# A minibinder for a BclA C-terminal domain-containing protein

The target is the BclA C-terminal domain-containing protein of *Phascolarctobacterium succinatutens*.

Target sequence: MICYEKSSLNAAAVAAQSVAANAFVSFPINNLLTGVAIKHPAGSSSVSLIRGLYLVSVNADVVPAAAGNVGLQLLSTTESTSSVINGAESIVTGVADTAVNISFTTLVRVRPSCCAVNNTTSLQVQATAAATINRAAISVVKLA

Starting binder: DDLFEFAKKILSKEEFEDFRRIIEKIKEDEDLDEEQIKKLLRIFRKMSPEQVRKVMKMLVEFFN

All structures and binding effects described here, however plausible, are computed rather than measured.

## 1. Positions 53 and 63

The binder changes R to M at position 53, which has no steady partner, and F to D at position 63, which rests against target K6. Computed binding goes up, and this design becomes the current lead. M53 meets target S139, binder F44 gains target L107, and D63 lets go of K6. The added packing may outweigh that loss.

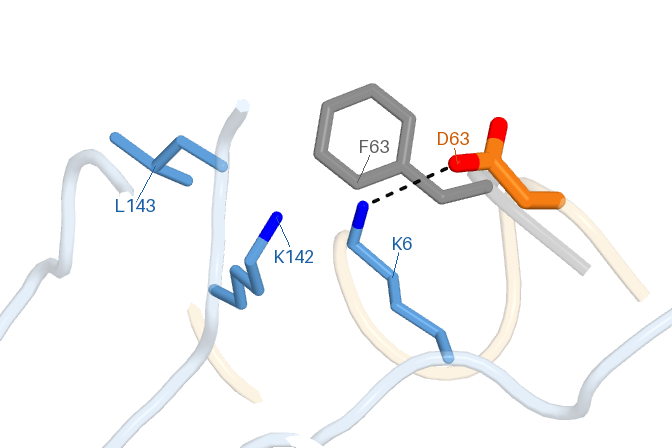
F to D at position 63 near target K6, K142 and L143, with the old side chain gray, the new one orange and target residues blue. These views use one predicted model apiece and draw its polar contacts as dashes; only those that persist from model to model count as bonds in the text.

## 2. Positions 41, 44 and 56

The swaps are L to I at position 41, F to A at 44 and M to D at 56. On the target, L41 touches T106 and L107, F44 touches L55 and L107, and M56 spans L55 and S139 to V141. The combination is predicted to be severely damaging, and no reliable binding mode emerges. Removing an aromatic ring and placing a charge against hydrophobic strands are both likely costs.

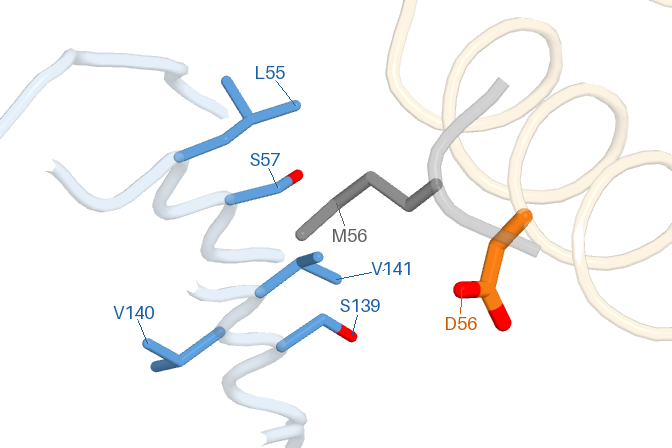
M to D at position 56, overlaid on the earlier pose, with target L55, S57 and S139 to V141.

## 3. Positions 34, 40 and 56

Swapping E to Q at position 34 neutralizes a partner of target R109 and R111. With it come L to F at 40, against target L107, and M to T at 56, on the patch around target L55. Computed binding drops sharply, leaving the binder's placement uncertain. Short, branched threonine probably cannot cover what methionine does, though the other swaps may contribute.

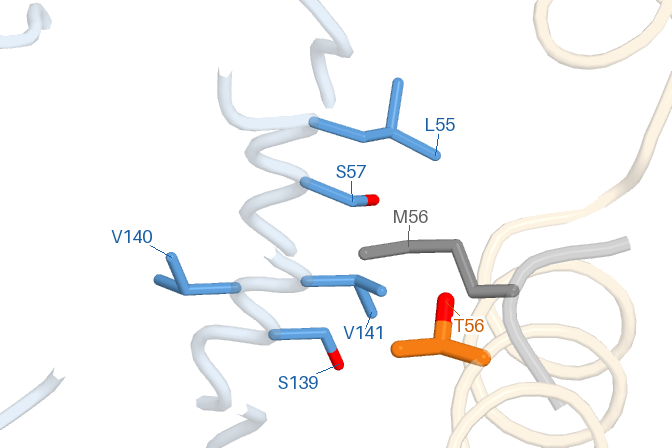
M to T at position 56, with target L55, S57 and S139 to V141.

## 4. Positions 34, 45 and 60

This design changes E to W at position 34, R to V at 45 and V to S at 60. E34 pairs with the target arginines, R45 hydrogen-bonds to target T106 and the backbone of N86, G87 and T105, and V60 touches target V141. It badly underperforms in silico, with no credible complex. Valine's side chain cannot donate hydrogen bonds, which is one plausible cause.

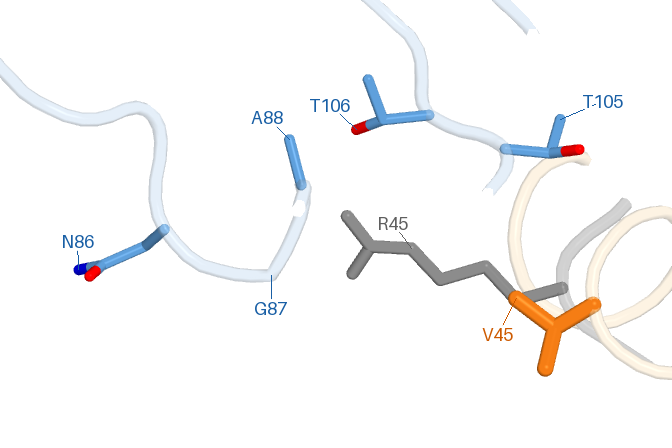
R to V at position 45, with target N86, G87, T105 and T106.

## 5. Positions 32, 37 and 52

The swaps are L to V at position 32, which grazes target L53, I to F at 37, against target R109, and V to F at 52, against target T105. They are predicted to be strongly deleterious. No dependable structure shows why, but the new rings may crowd the interface.

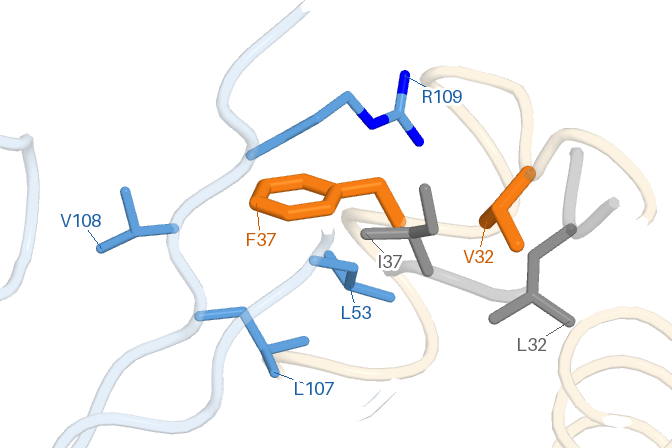
I to F at position 37 and L to V at 32, with target L53, L107 and R109.

## 6. Positions 34, 44 and 45

Swapping E to I at position 34, F to P at 44 and R to Y at 45 alters the partners of the target's arginines, its L55 and L107, and its backbone around G87, respectively. Computed binding goes far down, and the docking is unresolved. Proline probably disrupts the binder's third helix, compounding the loss of polar contacts.

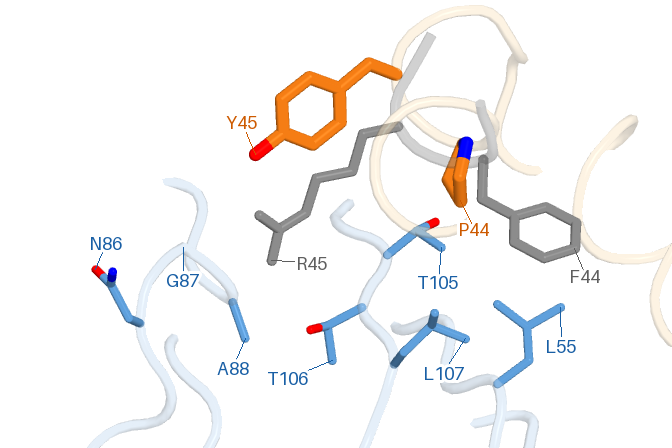
R to Y at position 45 and F to P at 44, overlaid on the earlier pose, with target L55, G87 and T105 to L107.

## 7. Positions 45, 56 and 59

Here the backbone-binding residue changes from R to K at position 45, alongside M to L at 56, over target L55, and L to K at 59, against target L143. The design falls far short of the current lead in silico and finds no convincing orientation. Even similar residues may fit poorly: lysine lacks arginine's spread of hydrogen-bond donors, and leucine lacks methionine's reach. A charge beside L143 may also hurt.

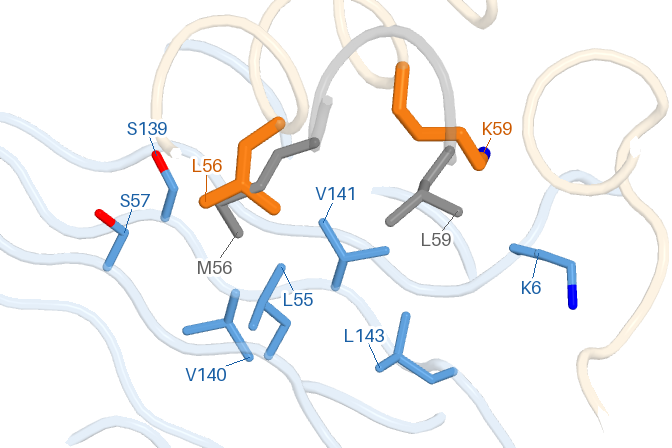
M to L at position 56 and L to K at 59, with target L55, V141 and L143.

## 8. Positions 26, 38 and 56

M to L at position 56 returns, with I to M at 26, against target L143, and K to E at 38, which has no steady partner. The set is predicted to be very damaging, again without a trustworthy complex. The recurring leucine suggests that the target patch prefers methionine, although that swap is not isolated.

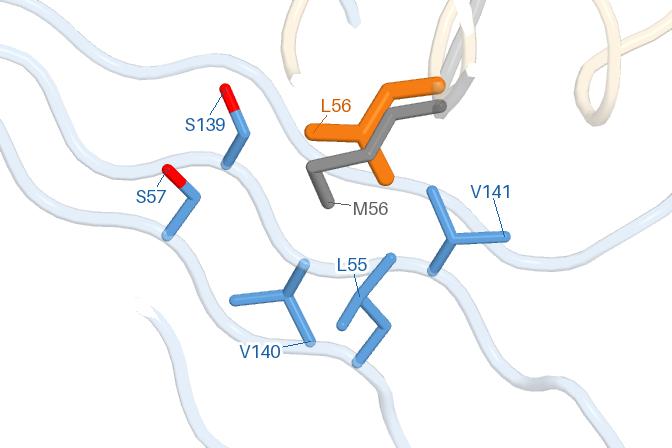
M to L at position 56, with target L55, S57 and S139 to V141.

## 9. Positions 28 and 63

The swaps E to R at position 28 and D to L at 63 replace residues with no lasting target contact. They are predicted to be neutral, so design 1 remains the current lead. L63 packs against target K6, binder N64 bonds to the K6 backbone, and binder M56 reaches target S57. These gains may be offset as binder F44 leaves target L107.

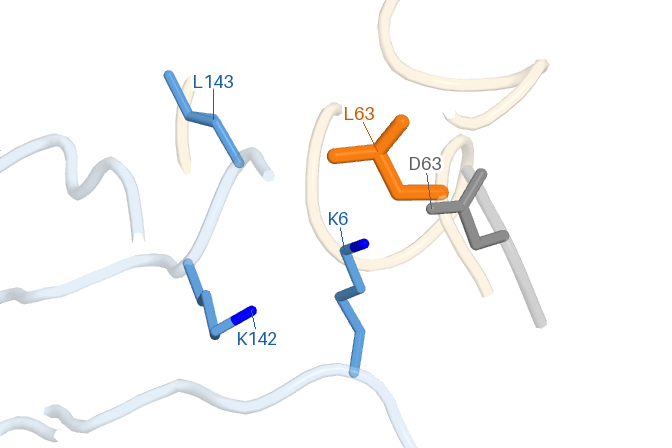
D to L at position 63, with target K6, K142 and L143.

## 10. Positions 28, 29 and 49

E to R at position 28 and D to G at 29, both without steady partners, accompany P to Q at 49, which touches target S103. Computed binding rises, making this the current lead. Q49 keeps S103 and adds target N59, while R28 and G29 stay unengaged. Glutamine's reach across polar residues may help, as may a more flexible binder loop.

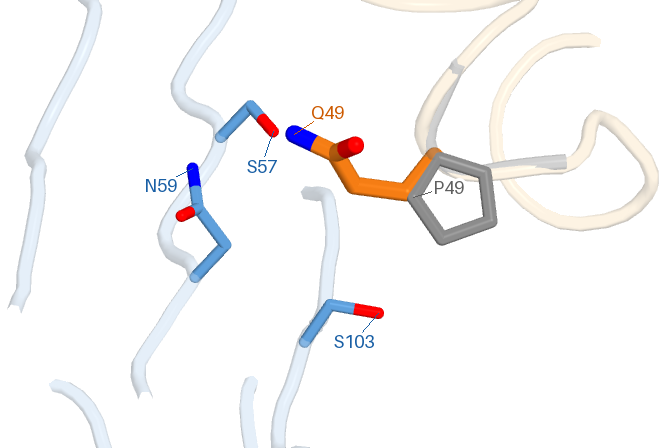
P to Q at position 49, with target S57, N59 and S103.

## 11. Positions 26, 34 and 53

The design swaps I to F at position 26, against target L143, E to D at 34, paired with target R109 and R111, and M to E at 53, against target S139. It underperforms heavily in silico. Yet F26 adds target A144, D34 keeps the salt bridges, and E53 trades S139 for a hydrogen bond to target N59. These contacts do not explain the drop.

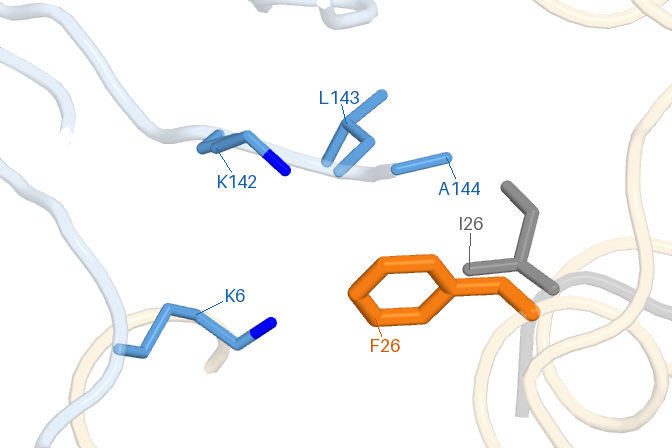
I to F at position 26, with target L143 and A144.

## 12. Positions 34, 53 and 60

The swaps are E to K at position 34, facing the target arginines, M to A at 53, on target S139, and V to I at 60, on target V141. They are predicted to be tolerated, without a gain, and are not kept. K34 and A53 disengage, while I60 adds target S8. Either the lost contacts matter little or isoleucine compensates.

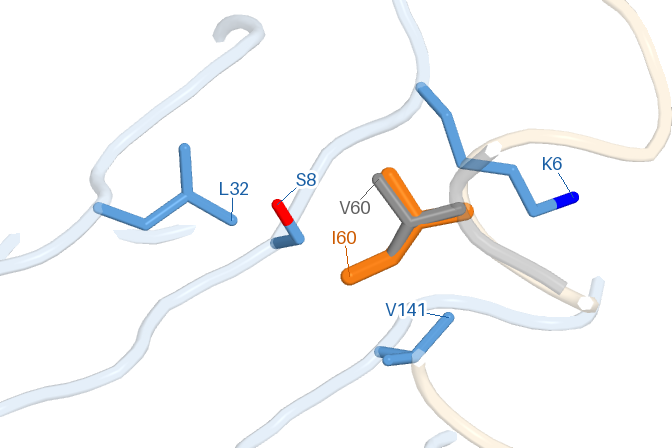
V to I at position 60, with target S8 and V141.

## 13. Positions 40, 41 and 60

V to I at position 60 now joins L to F at 40 and L to E at 41. Both leucines touch target L107, and L41 also meets target T106. Computed binding goes down. F40 adds target L143, I60 adds target S8, and E41 hydrogen-bonds to T106, but binder R45 loses its bond to the target G87 backbone. A carboxylate against hydrophobic L107 is a likely liability.

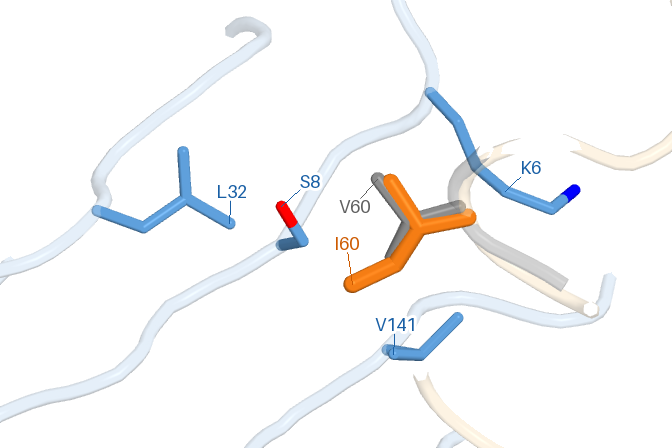
V to I at position 60, with target K6, S8, L32 and V141.

## 14. Positions 37, 38 and 63

This design changes I to Q at position 37, against target R109, K to R at 38, still unengaged, and D to L at 63, which in the current lead forms a salt bridge with target K6. The swaps are predicted to be beneficial and are carried forward.

Q37 lies across target L53 and L107, L63 packs against K6, and R38 remains free. In the binder's loop, D31 gains target R109 and A144, and L32 settles onto L53. Meanwhile binder L40 and F44 leave L107, and binder R45 releases target N86. Since L63 appears in the neutral design 9, the rearrangement around Q37 is the likelier source of the gain.

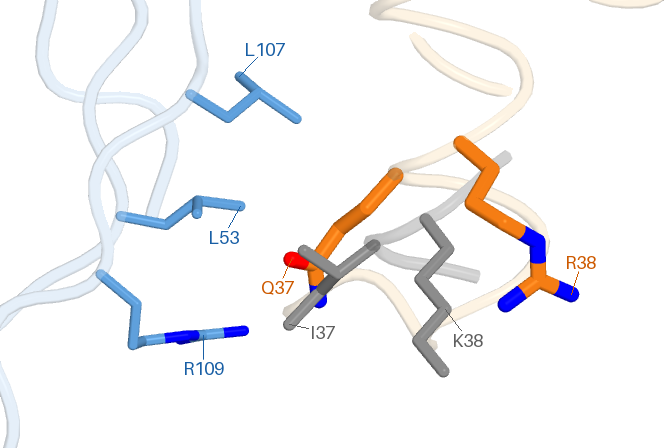
I to Q at position 37 and K to R at 38, with target L53, L107 and R109.

## 15. Positions 31 and 32

The loop changes D to P at position 31, the partner of target R109 and A144, and L to D at 32, the partner of target L53. The design underperforms in silico. D32 takes over the salt bridge, but the loop's packing disappears and binder Q37 loses target L107. Gains elsewhere, including binder E34 pairing with target R111, apparently cannot replace that fit.

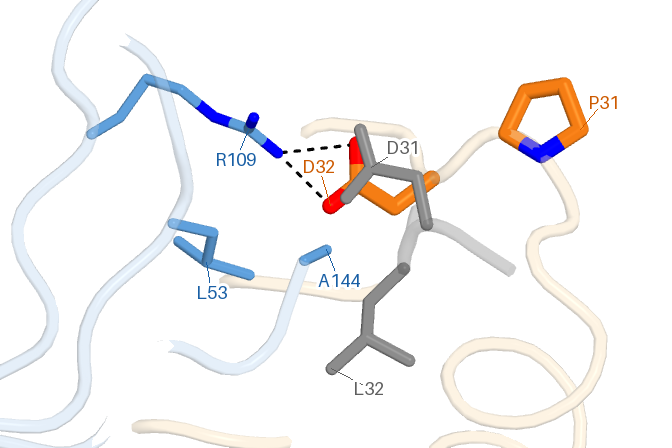
L to D at position 32 and D to P at 31, with target L53, R109 and A144.

## 16. Positions 42, 52 and 58

The swaps are R to E at position 42, V to A at 52 and M to L at 58. Of these, only V52 meets the target, brushing S57 and T105. The result is predicted to be deleterious. None of the new residues makes steady contact, binder L41 loses target L107, and binder M56 loses target V140. The replaced residues may help position those that form the interface.

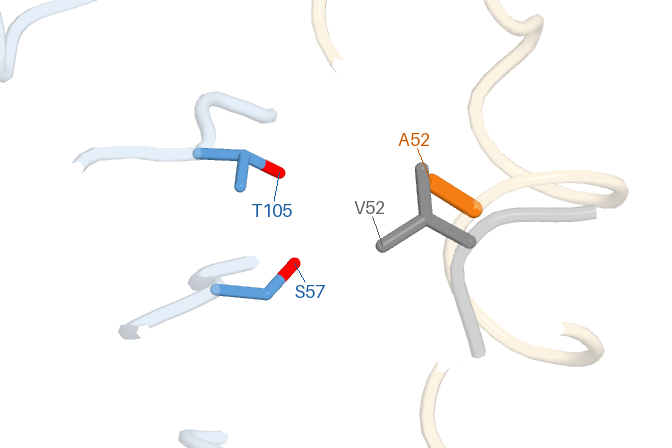
V to A at position 52, with target S57 and T105.

## What the target asks of a binder

Design 14 is the best overall, with computed binding far above that of the starting binder. It accumulates the swaps of designs 1, 10 and 14, leaving R28, G29, Q37, R38, Q49, M53 and L63.

Final binder: DDLFEFAKKILSKEEFEDFRRIIEKIKRGEDLDEEQQRKLLRIFRKMSQEQVMKVMKMLVEFLN

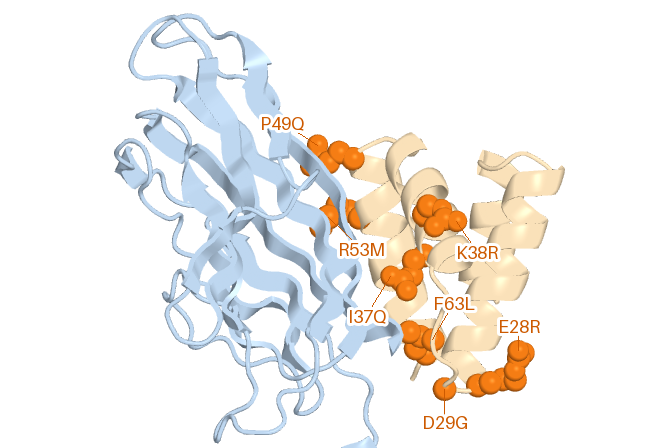
The final complex, with the target pale blue, the binder pale orange and side chains that differ from the start as orange spheres.

The predictions favor a hydrophobic center laid across the target's strands: flexible M56 over target L55, S57 and S139 to V141, aromatic F44 on target L55, and aliphatic L41 on target T106 and L107. Beside it they favor R45, donating hydrogen bonds to the target backbone at G87 and T105. Because swaps always come in groups, these individual roles are inferred.

Around that center, the models favor glutamines at binder positions 37 and 49, and a loop in which acidic D31 pairs with target R109 while L32 covers target L53. Nonpolar I26, V60 and L63 meet target L143, V141 and K6, respectively. The salt bridges of binder E34 appear dispensable.

The predictions argue against replacing M56 or R45, placing charges on the hydrophobic center, putting proline within the third helix, or adding bulky rings at binder positions 37 and 52 together.